# Editing a nanobody against a bacterial monooxygenase family protein

The target is a bacterial protein of the antibiotic biosynthesis monooxygenase family.

Target sequence: MFIAVYEFDVKEGRESAFRAAWVEVTEAIYAQCGSLGSRLHSTNRPNIFVGYAQWPSRAQWEKDHVLLGEGYERARATMRDCLVSSKTIHELEVCDDYLQSEAAER

Starting nanobody, numbered sequentially: QVKLEESGGGLVQAGGSLRLSCAASGRTFGIDSMGWFRQTPGKERELVAAIYLRSGGTHYADSVKGRFTISRDNAKSTVYLQMNSLKPEDTAVYYCAAETHSRFTEYWGPGTQVTVSS

In silico complex, binder last:
Amino acid sequence: MFIAVYEFDVKEGRESAFRAAWVEVTEAIYAQCGSLGSRLHSTNRPNIFVGYAQWPSRAQWEKDHVLLGEGYERARATMRDCLVSSKTIHELEVCDDYLQSEAAER
Amino acid sequence: QVKLEESGGGLVQAGGSLRLSCAASGRTFGIDSMGWFRQTPGKERELVAAIYLRSGGTHYADSVKGRFTISRDNAKSTVYLQMNSLKPEDTAVYYCAAETHSRFTEYWGPGTQVTVSS
């Protein structure tokens, strides 16, 4: 399992618009690109958010995906306009996994 | 691994027109969109226009709608910004940008100055 970690530097006052746009973008990526899902995190640094994305493999993550939809395109443009910058800060392969399952295993 | 080179900037009088070009070269595989941002001193870059390379869909900032048109030449991986009815407020450094869809990787050109005199 491959993990991509992204750092998003969000323009002051655009945090809510960024988060709403990010949700629309990640849903399209999940629906169309074969990702295993993602999380967005606030941090202890002002305006810095961290994205965590799970993928079956690095190859699936790097693939030339075709993403379509006017809603996706609008949300992607909004997301970019909310950003000062974005970058991939880590590219990870899971080597040992001790995460506990959610309540569904209780 | 993607190189973007802008051209077409310069000095123009208010009400005039300019056409910016951005040529993408190198490893262009996976680029989802290309577009233009602009920046004035002391302010953050703002999105001006974007084009989605697979659909041809476009997006414009409200401040430029009806005046600016983004387009592309599919044969050359080149994107154009036609800027009409230019105003002094359009004075900025204009940056070409490209983005990959699932990786959020951004590529930027060095920028080209556009100066609109009143």

All structures and outcomes here are computed, and none has been tested by experiment.

## S102R and R103K

Problem: In the binder's CDR3, S102 touches target Y6, W55 and W61, while R103 contacts target W61 and T88. What do arginine at 102 and lysine at 103 do?

Solution: The pair is predicted to be harmless, but is not kept. R102 trades target W55 for E62, and K103 preserves the old contacts.

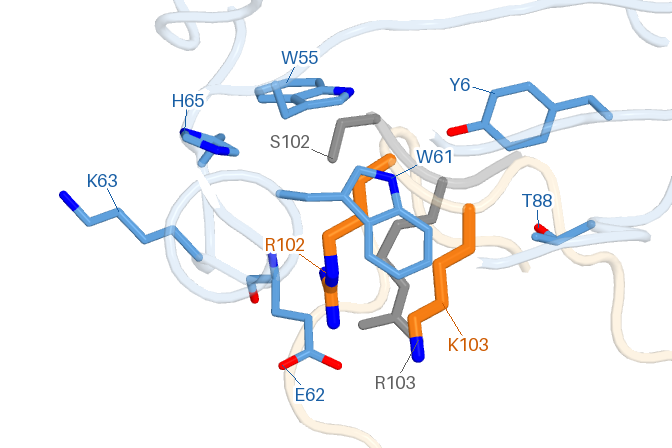
S102R and R103K near target W55, W61, E62 and T88, with old side chains gray, new ones orange and target residues blue. Dashes in these pictures mark polar contacts in a single prediction; the description keeps to bonds found in a majority of the models.

## H59R

Problem: CDR2 residue H59 rests against target helix residue A77. How does arginine fare there?

Solution: The mutant ranks far lower and is dropped. It cannot be placed reliably on the target, so contacts offer no explanation.

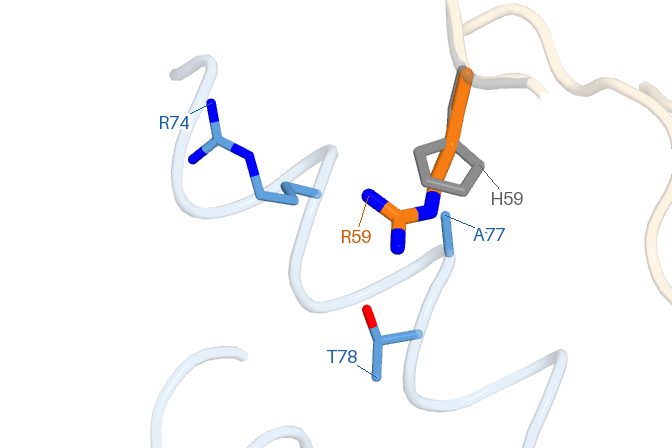
H59R overlaid on the earlier pose, near target R74, A77 and T78.

## A97S

Problem: A97, at the base of CDR3, has no consistent contact with the target. Does adding a hydroxyl matter?

Solution: Predicted affinity rises, making this the best design so far. S97 hydrogen-bonds to target R80, probably giving that arginine a polar partner at little cost in space.

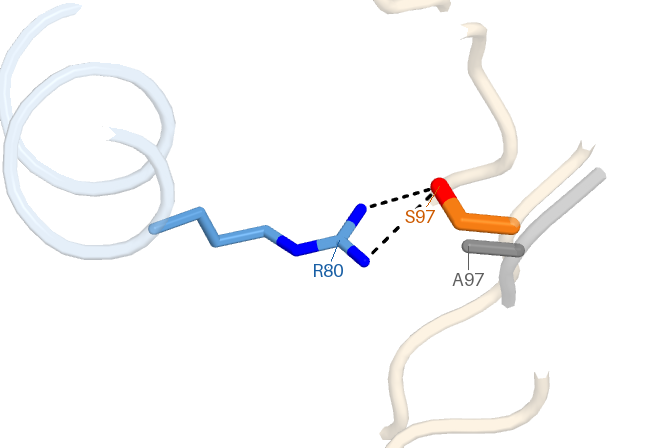
A97S beside target R80.

## E99W

Problem: CDR3 residue E99 forms salt bridges with target helix residues R76 and R80. What happens with tryptophan?

Solution: This mutant is predicted to bind far worse and is discarded. W99 lies against target R76, M79, R80 and L83, but the added packing apparently cannot replace charge pairing.

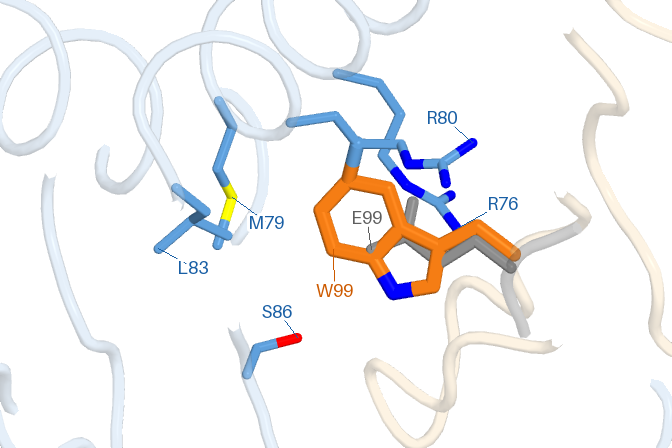
E99W among target R76, M79, R80 and L83.

## S102A

Problem: Binder S102 touches target W55, bonds to the backbone of W61, and reaches Y6 through its own backbone. What if it becomes alanine?

Solution: The rank hardly moves, so serine stays. A102 keeps the Y6 bond and nestles against target I29 and W55, suggesting that the hydroxyl is dispensable.

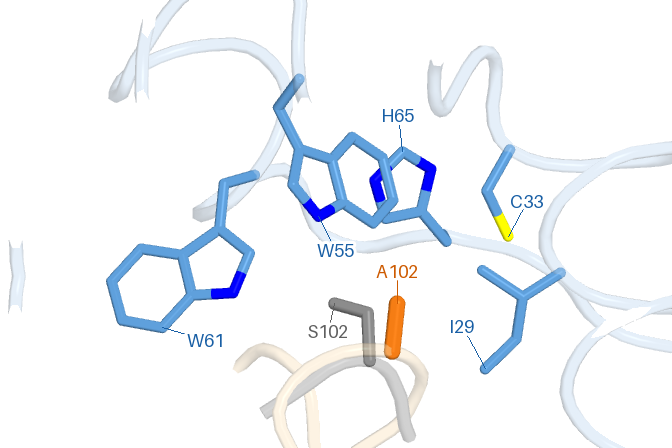
S102A near target I29, W55 and W61.

## H101I and S102P

Problem: In CDR3, H101 contacts target H65, L67 and R76, and S102 contacts target Y6, W55 and W61. How do isoleucine at 101 and proline at 102 compare?

Solution: The mutant outperforms in silico, and both edits join A97S. I101 packs against target I29, L67 and R76, while P102 meets I29, W55 and H65 and retains the Y6 bond. Nonpolar side chains plausibly suit this largely hydrophobic patch, though neither edit can be credited alone.

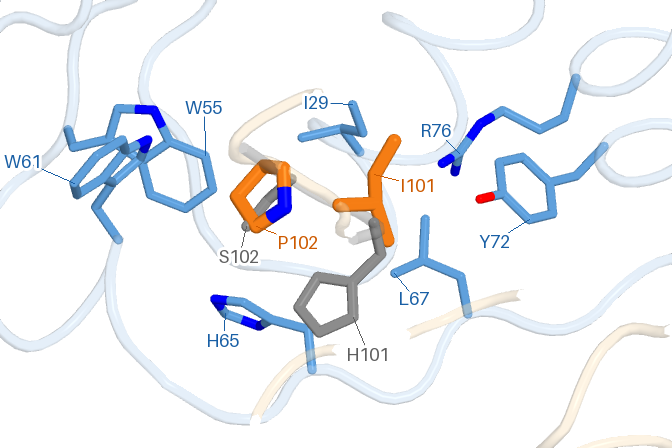
H101I and S102P among target I29, W55, H65, L67 and R76.

## G30N and G57T

Problem: G30 in CDR1 grazes target D64, and G57 in CDR2 grazes target E73. What follows from asparagine at 30 and threonine at 57?

Solution: Predicted affinity falls sharply, and both glycines stay. N30 still only brushes D64, while T57 hydrogen-bonds to E73 and binder F29 loses target K63. These contacts hardly explain the fall; either loop may need glycine's backbone freedom.

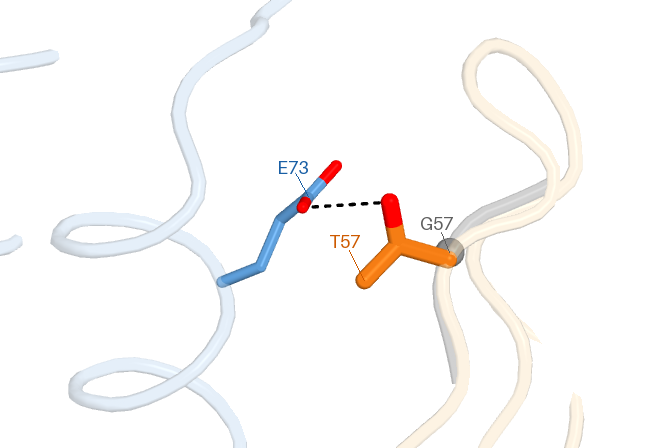
G57T beside target E73.

## D32L and E106D

Problem: CDR1 residue D32 hydrogen-bonds to target Y72, and CDR3 residue E106 contacts target strand residues S85 and S86. What do leucine at 32 and aspartate at 106 bring?

Solution: The pair is predicted to be very harmful and is rejected. L32 exchanges Y72 for target L67, and D106 leaves the strand for salt bridges with target R76 and R80. The lost hydrogen bonds may outweigh these gains, but the blame cannot be divided.

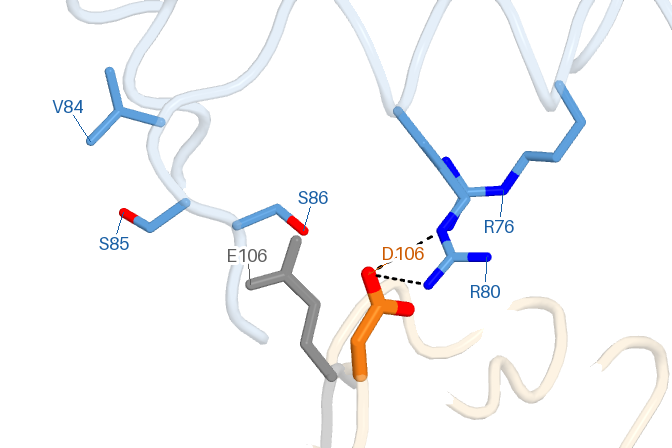
E106D near target R76, R80, S85 and S86.

## E99Y

Problem: Binder E99 pairs with target R76 and R80. Can tyrosine, a polar aromatic, take its place?

Solution: The mutant ranks far lower, so glutamate stays. Y99 leans on target M79 and R80 and hydrogen-bonds to S86. As with tryptophan, the missing salt bridges are the likely cost.

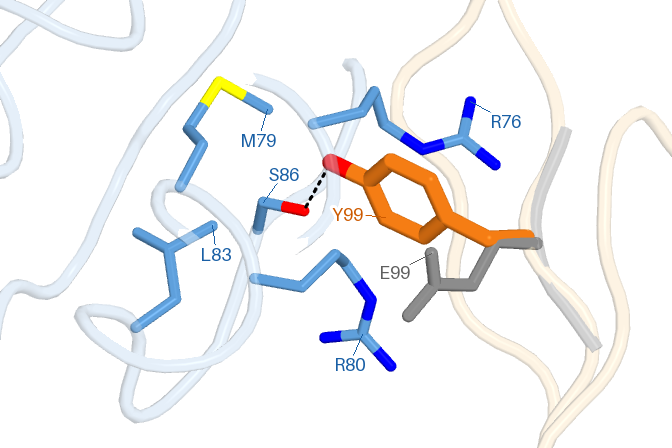
E99Y among target R76, M79, R80 and S86.

## F29L

Problem: CDR1 residue F29 lies against target loop residues K63 and D64. What changes with leucine?

Solution: Predicted affinity holds steady, and the edit is not adopted. L29 touches only D64, so the ring's contact with K63 seems to add little.

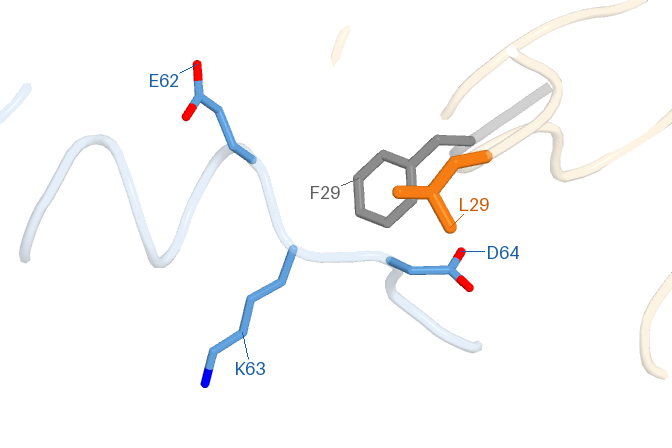
F29L near target K63 and D64.

## R54A

Problem: CDR2 residue R54 forms a salt bridge with target D64 and touches V66. What does trimming it to alanine do?

Solution: The edit is predicted to be harmless, though arginine is retained. A54 only skims target V66, L67 and L68, while binder G30 gains a backbone bond to D64. That may compensate, or the salt bridge may be worth little.

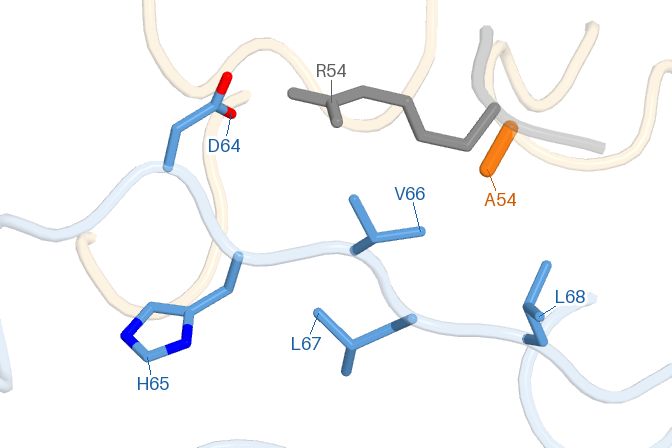
R54A beside the target loop from D64 to L68.

## G57H

Problem: Binder G57 makes only glancing contact with target E73. How does histidine do here?

Solution: It underperforms in silico and is set aside. H57 touches target E70 and hydrogen-bonds to E73, so the new contacts do not explain the result. Together with the threonine mutant, this hints that the CDR2 turn prefers glycine.

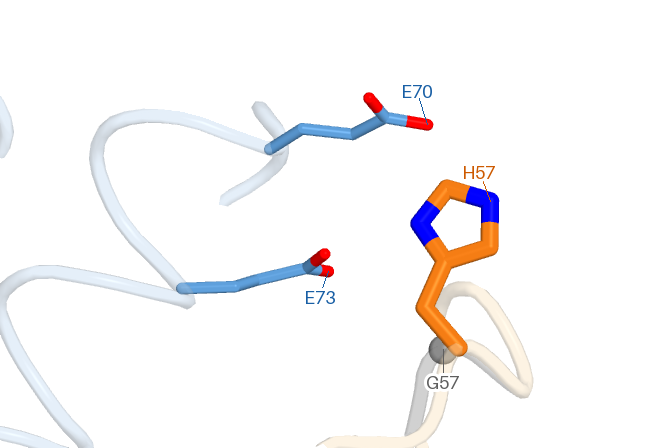
G57H near target E70 and E73.

## E99D

Problem: Binder E99 reaches target R76 and R80 with its carboxylate. What if aspartate carries that charge on a shorter side chain?

Solution: This mutant is predicted to bind better and becomes the best design so far. D99 keeps the salt bridges, while binder G30 bonds to target D64 and binder D32 settles against target Y72. The shorter, less flexible side chain may pair with the arginines more economically.

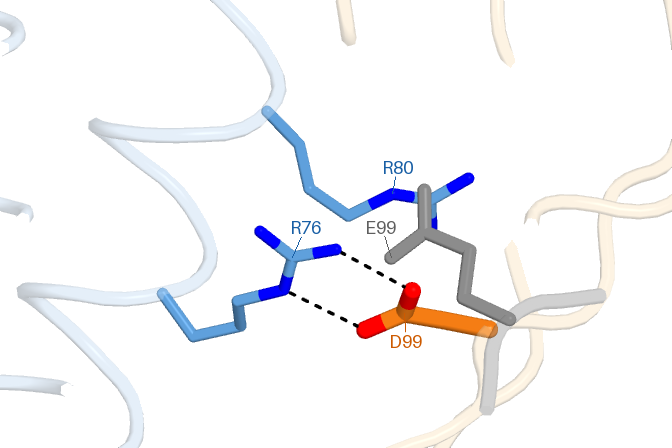
E99D beside target R76 and R80.

## D32G

Problem: Binder D32 both hydrogen-bonds to and packs against target Y72. What does glycine do in its place?

Solution: Predicted affinity falls, so aspartate stays. G32 makes no lasting contact, and binder D99 loses its salt bridge to target R80. D32 may therefore steady nearby contacts as well as holding Y72.

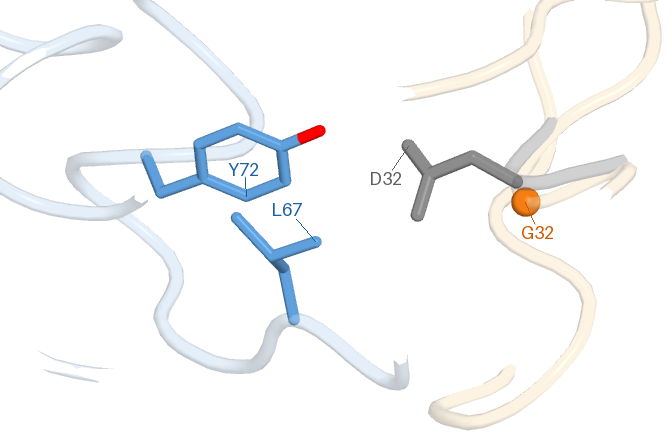
D32G near target L67 and Y72.

## D99N and F104R

Problem: Binder D99 pairs with target R76 and R80, while CDR3 residue F104 sits among target Y6, F8, V25, I29, R76 and M79. What comes of asparagine at 99 and arginine at 104?

Solution: The mutant ranks far lower and is dropped. N99 hydrogen-bonds to R76 but forms no salt bridges, and R104 retains only Y6 and F8. Losing charge pairing and putting a charge in a hydrophobic pocket could each be responsible.

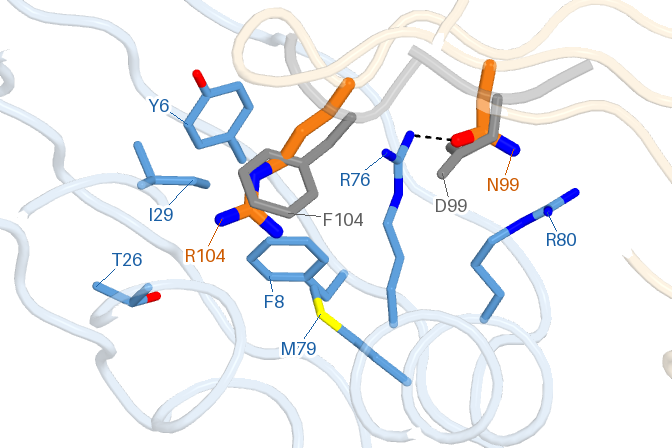
D99N and F104R near target Y6, F8, I29, R76, M79 and R80.

## G30D and Y52S

Problem: The backbone of binder G30 bonds to target D64, and CDR2 residue Y52 contacts target Y72, E73 and A77. How do aspartate at 30 and serine at 52 fare?

Solution: Together they are predicted to be harmful, and neither is kept. D30 brings a negative charge close to D64, while S52 touches only E73. Repulsion, lost contact with the helix, or both may account for it.

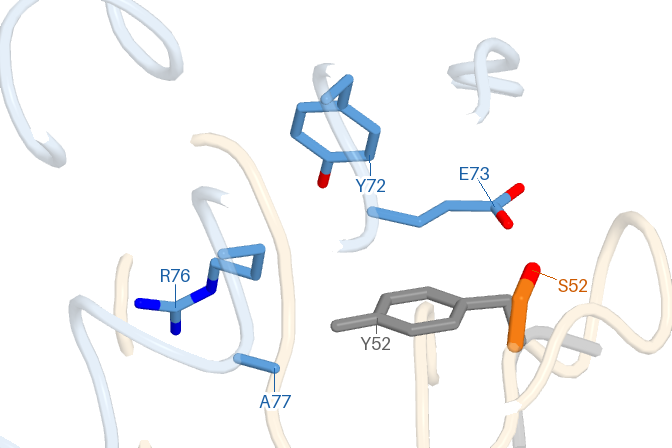
Y52S near target Y72, E73, R76 and A77.

## S55A and R103I

Problem: CDR2 residue S55 hydrogen-bonds to target E73, and binder R103 contacts target W61, E62 and T88. What happens with alanine at 55 and isoleucine at 103?

Solution: The mutant underperforms badly in silico and is rejected. A55 loses E73, and the binder shifts, with I103 entering the pocket of target Y6, F8, I29 and M79. Isoleucine may compete with binder F104 for that space, although the edits' effects cannot be separated.

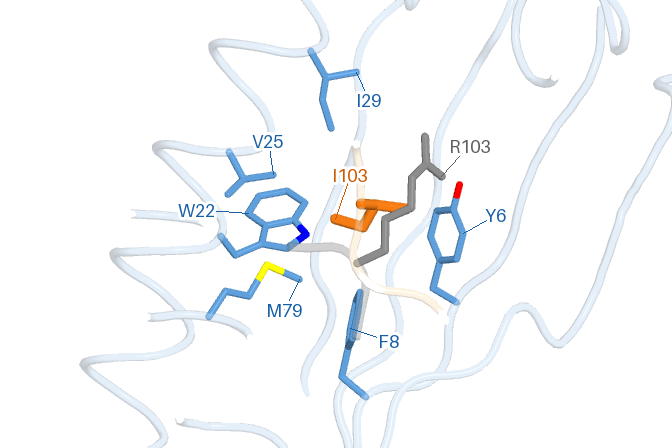
R103I near target Y6, F8, I29 and M79, with the old binder overlaid on the new pose.

## D99L

Problem: Binder D99 forms salt bridges with target R76 and R80. How does leucine, similar in shape but uncharged, compare?

Solution: The mutant is predicted to bind worse, and aspartate stays. L99 packs against both arginines without balancing their charge, which again suggests that this position needs an acid.

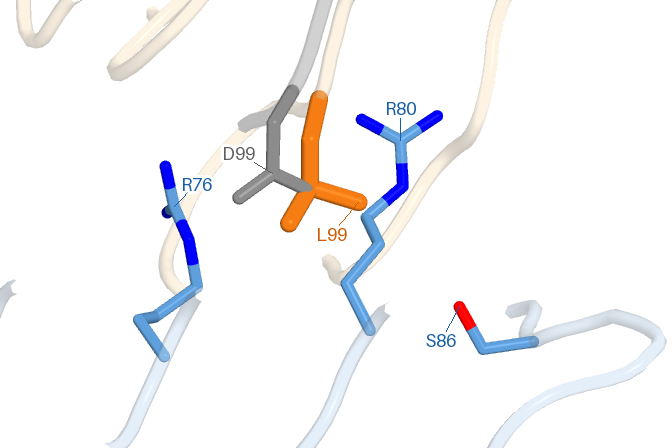
D99L near target R76, R80 and S86.

## The resulting design

The best design overall carries A97S, E99D, H101I and S102P. It ranks far higher than the starting nanobody, and its interface is predicted with confidence.

Final sequence: QVKLEESGGGLVQAGGSLRLSCAASGRTFGIDSMGWFRQTPGKERELVAAIYLRSGGTHYADSVKGRFTISRDNAKSTVYLQMNSLKPEDTAVYYCSADTIPRFTEYWGPGTQVTVSS

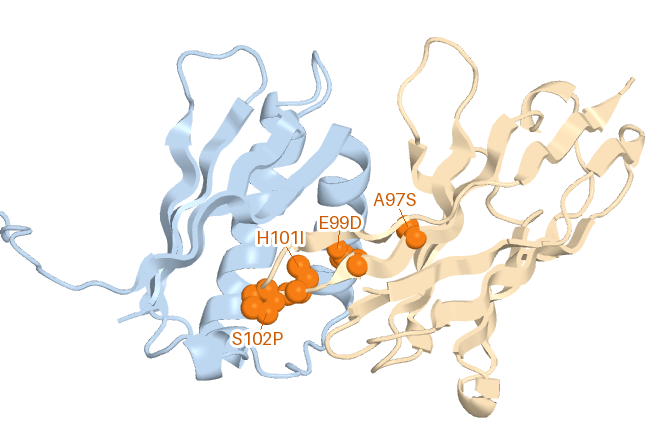
The final complex, with the target pale blue, the binder pale orange and side chains that differ from the start as orange spheres.

## What this target wants

The predictions favor a CDR3 that combines charge pairing with hydrophobic packing. Target R76 and R80 are best met by an acid at binder position 99, preferably aspartate, with serine at 97 also reaching R80. The target patch around I29, W55 and L67 suits binder I101 and P102 together. Binder F104 fills the pocket at target Y6, F8, V25 and M79, although it is never edited alone.

Elsewhere in the binder, the predictions favor keeping D32 against target Y72, H59 against target A77, and glycine at 57. Evidence for binder G30, Y52, S55, R103 and E106 comes only from paired edits. Binder positions 29 and 54 appear more forgiving.

The predictions argue against uncharged residues at 99, especially large aromatics, and against arginine at 59. More tentatively, they discourage a charge in the pocket that binder F104 occupies and an acid beside target D64. Extra contacts alone do not reliably raise predicted affinity.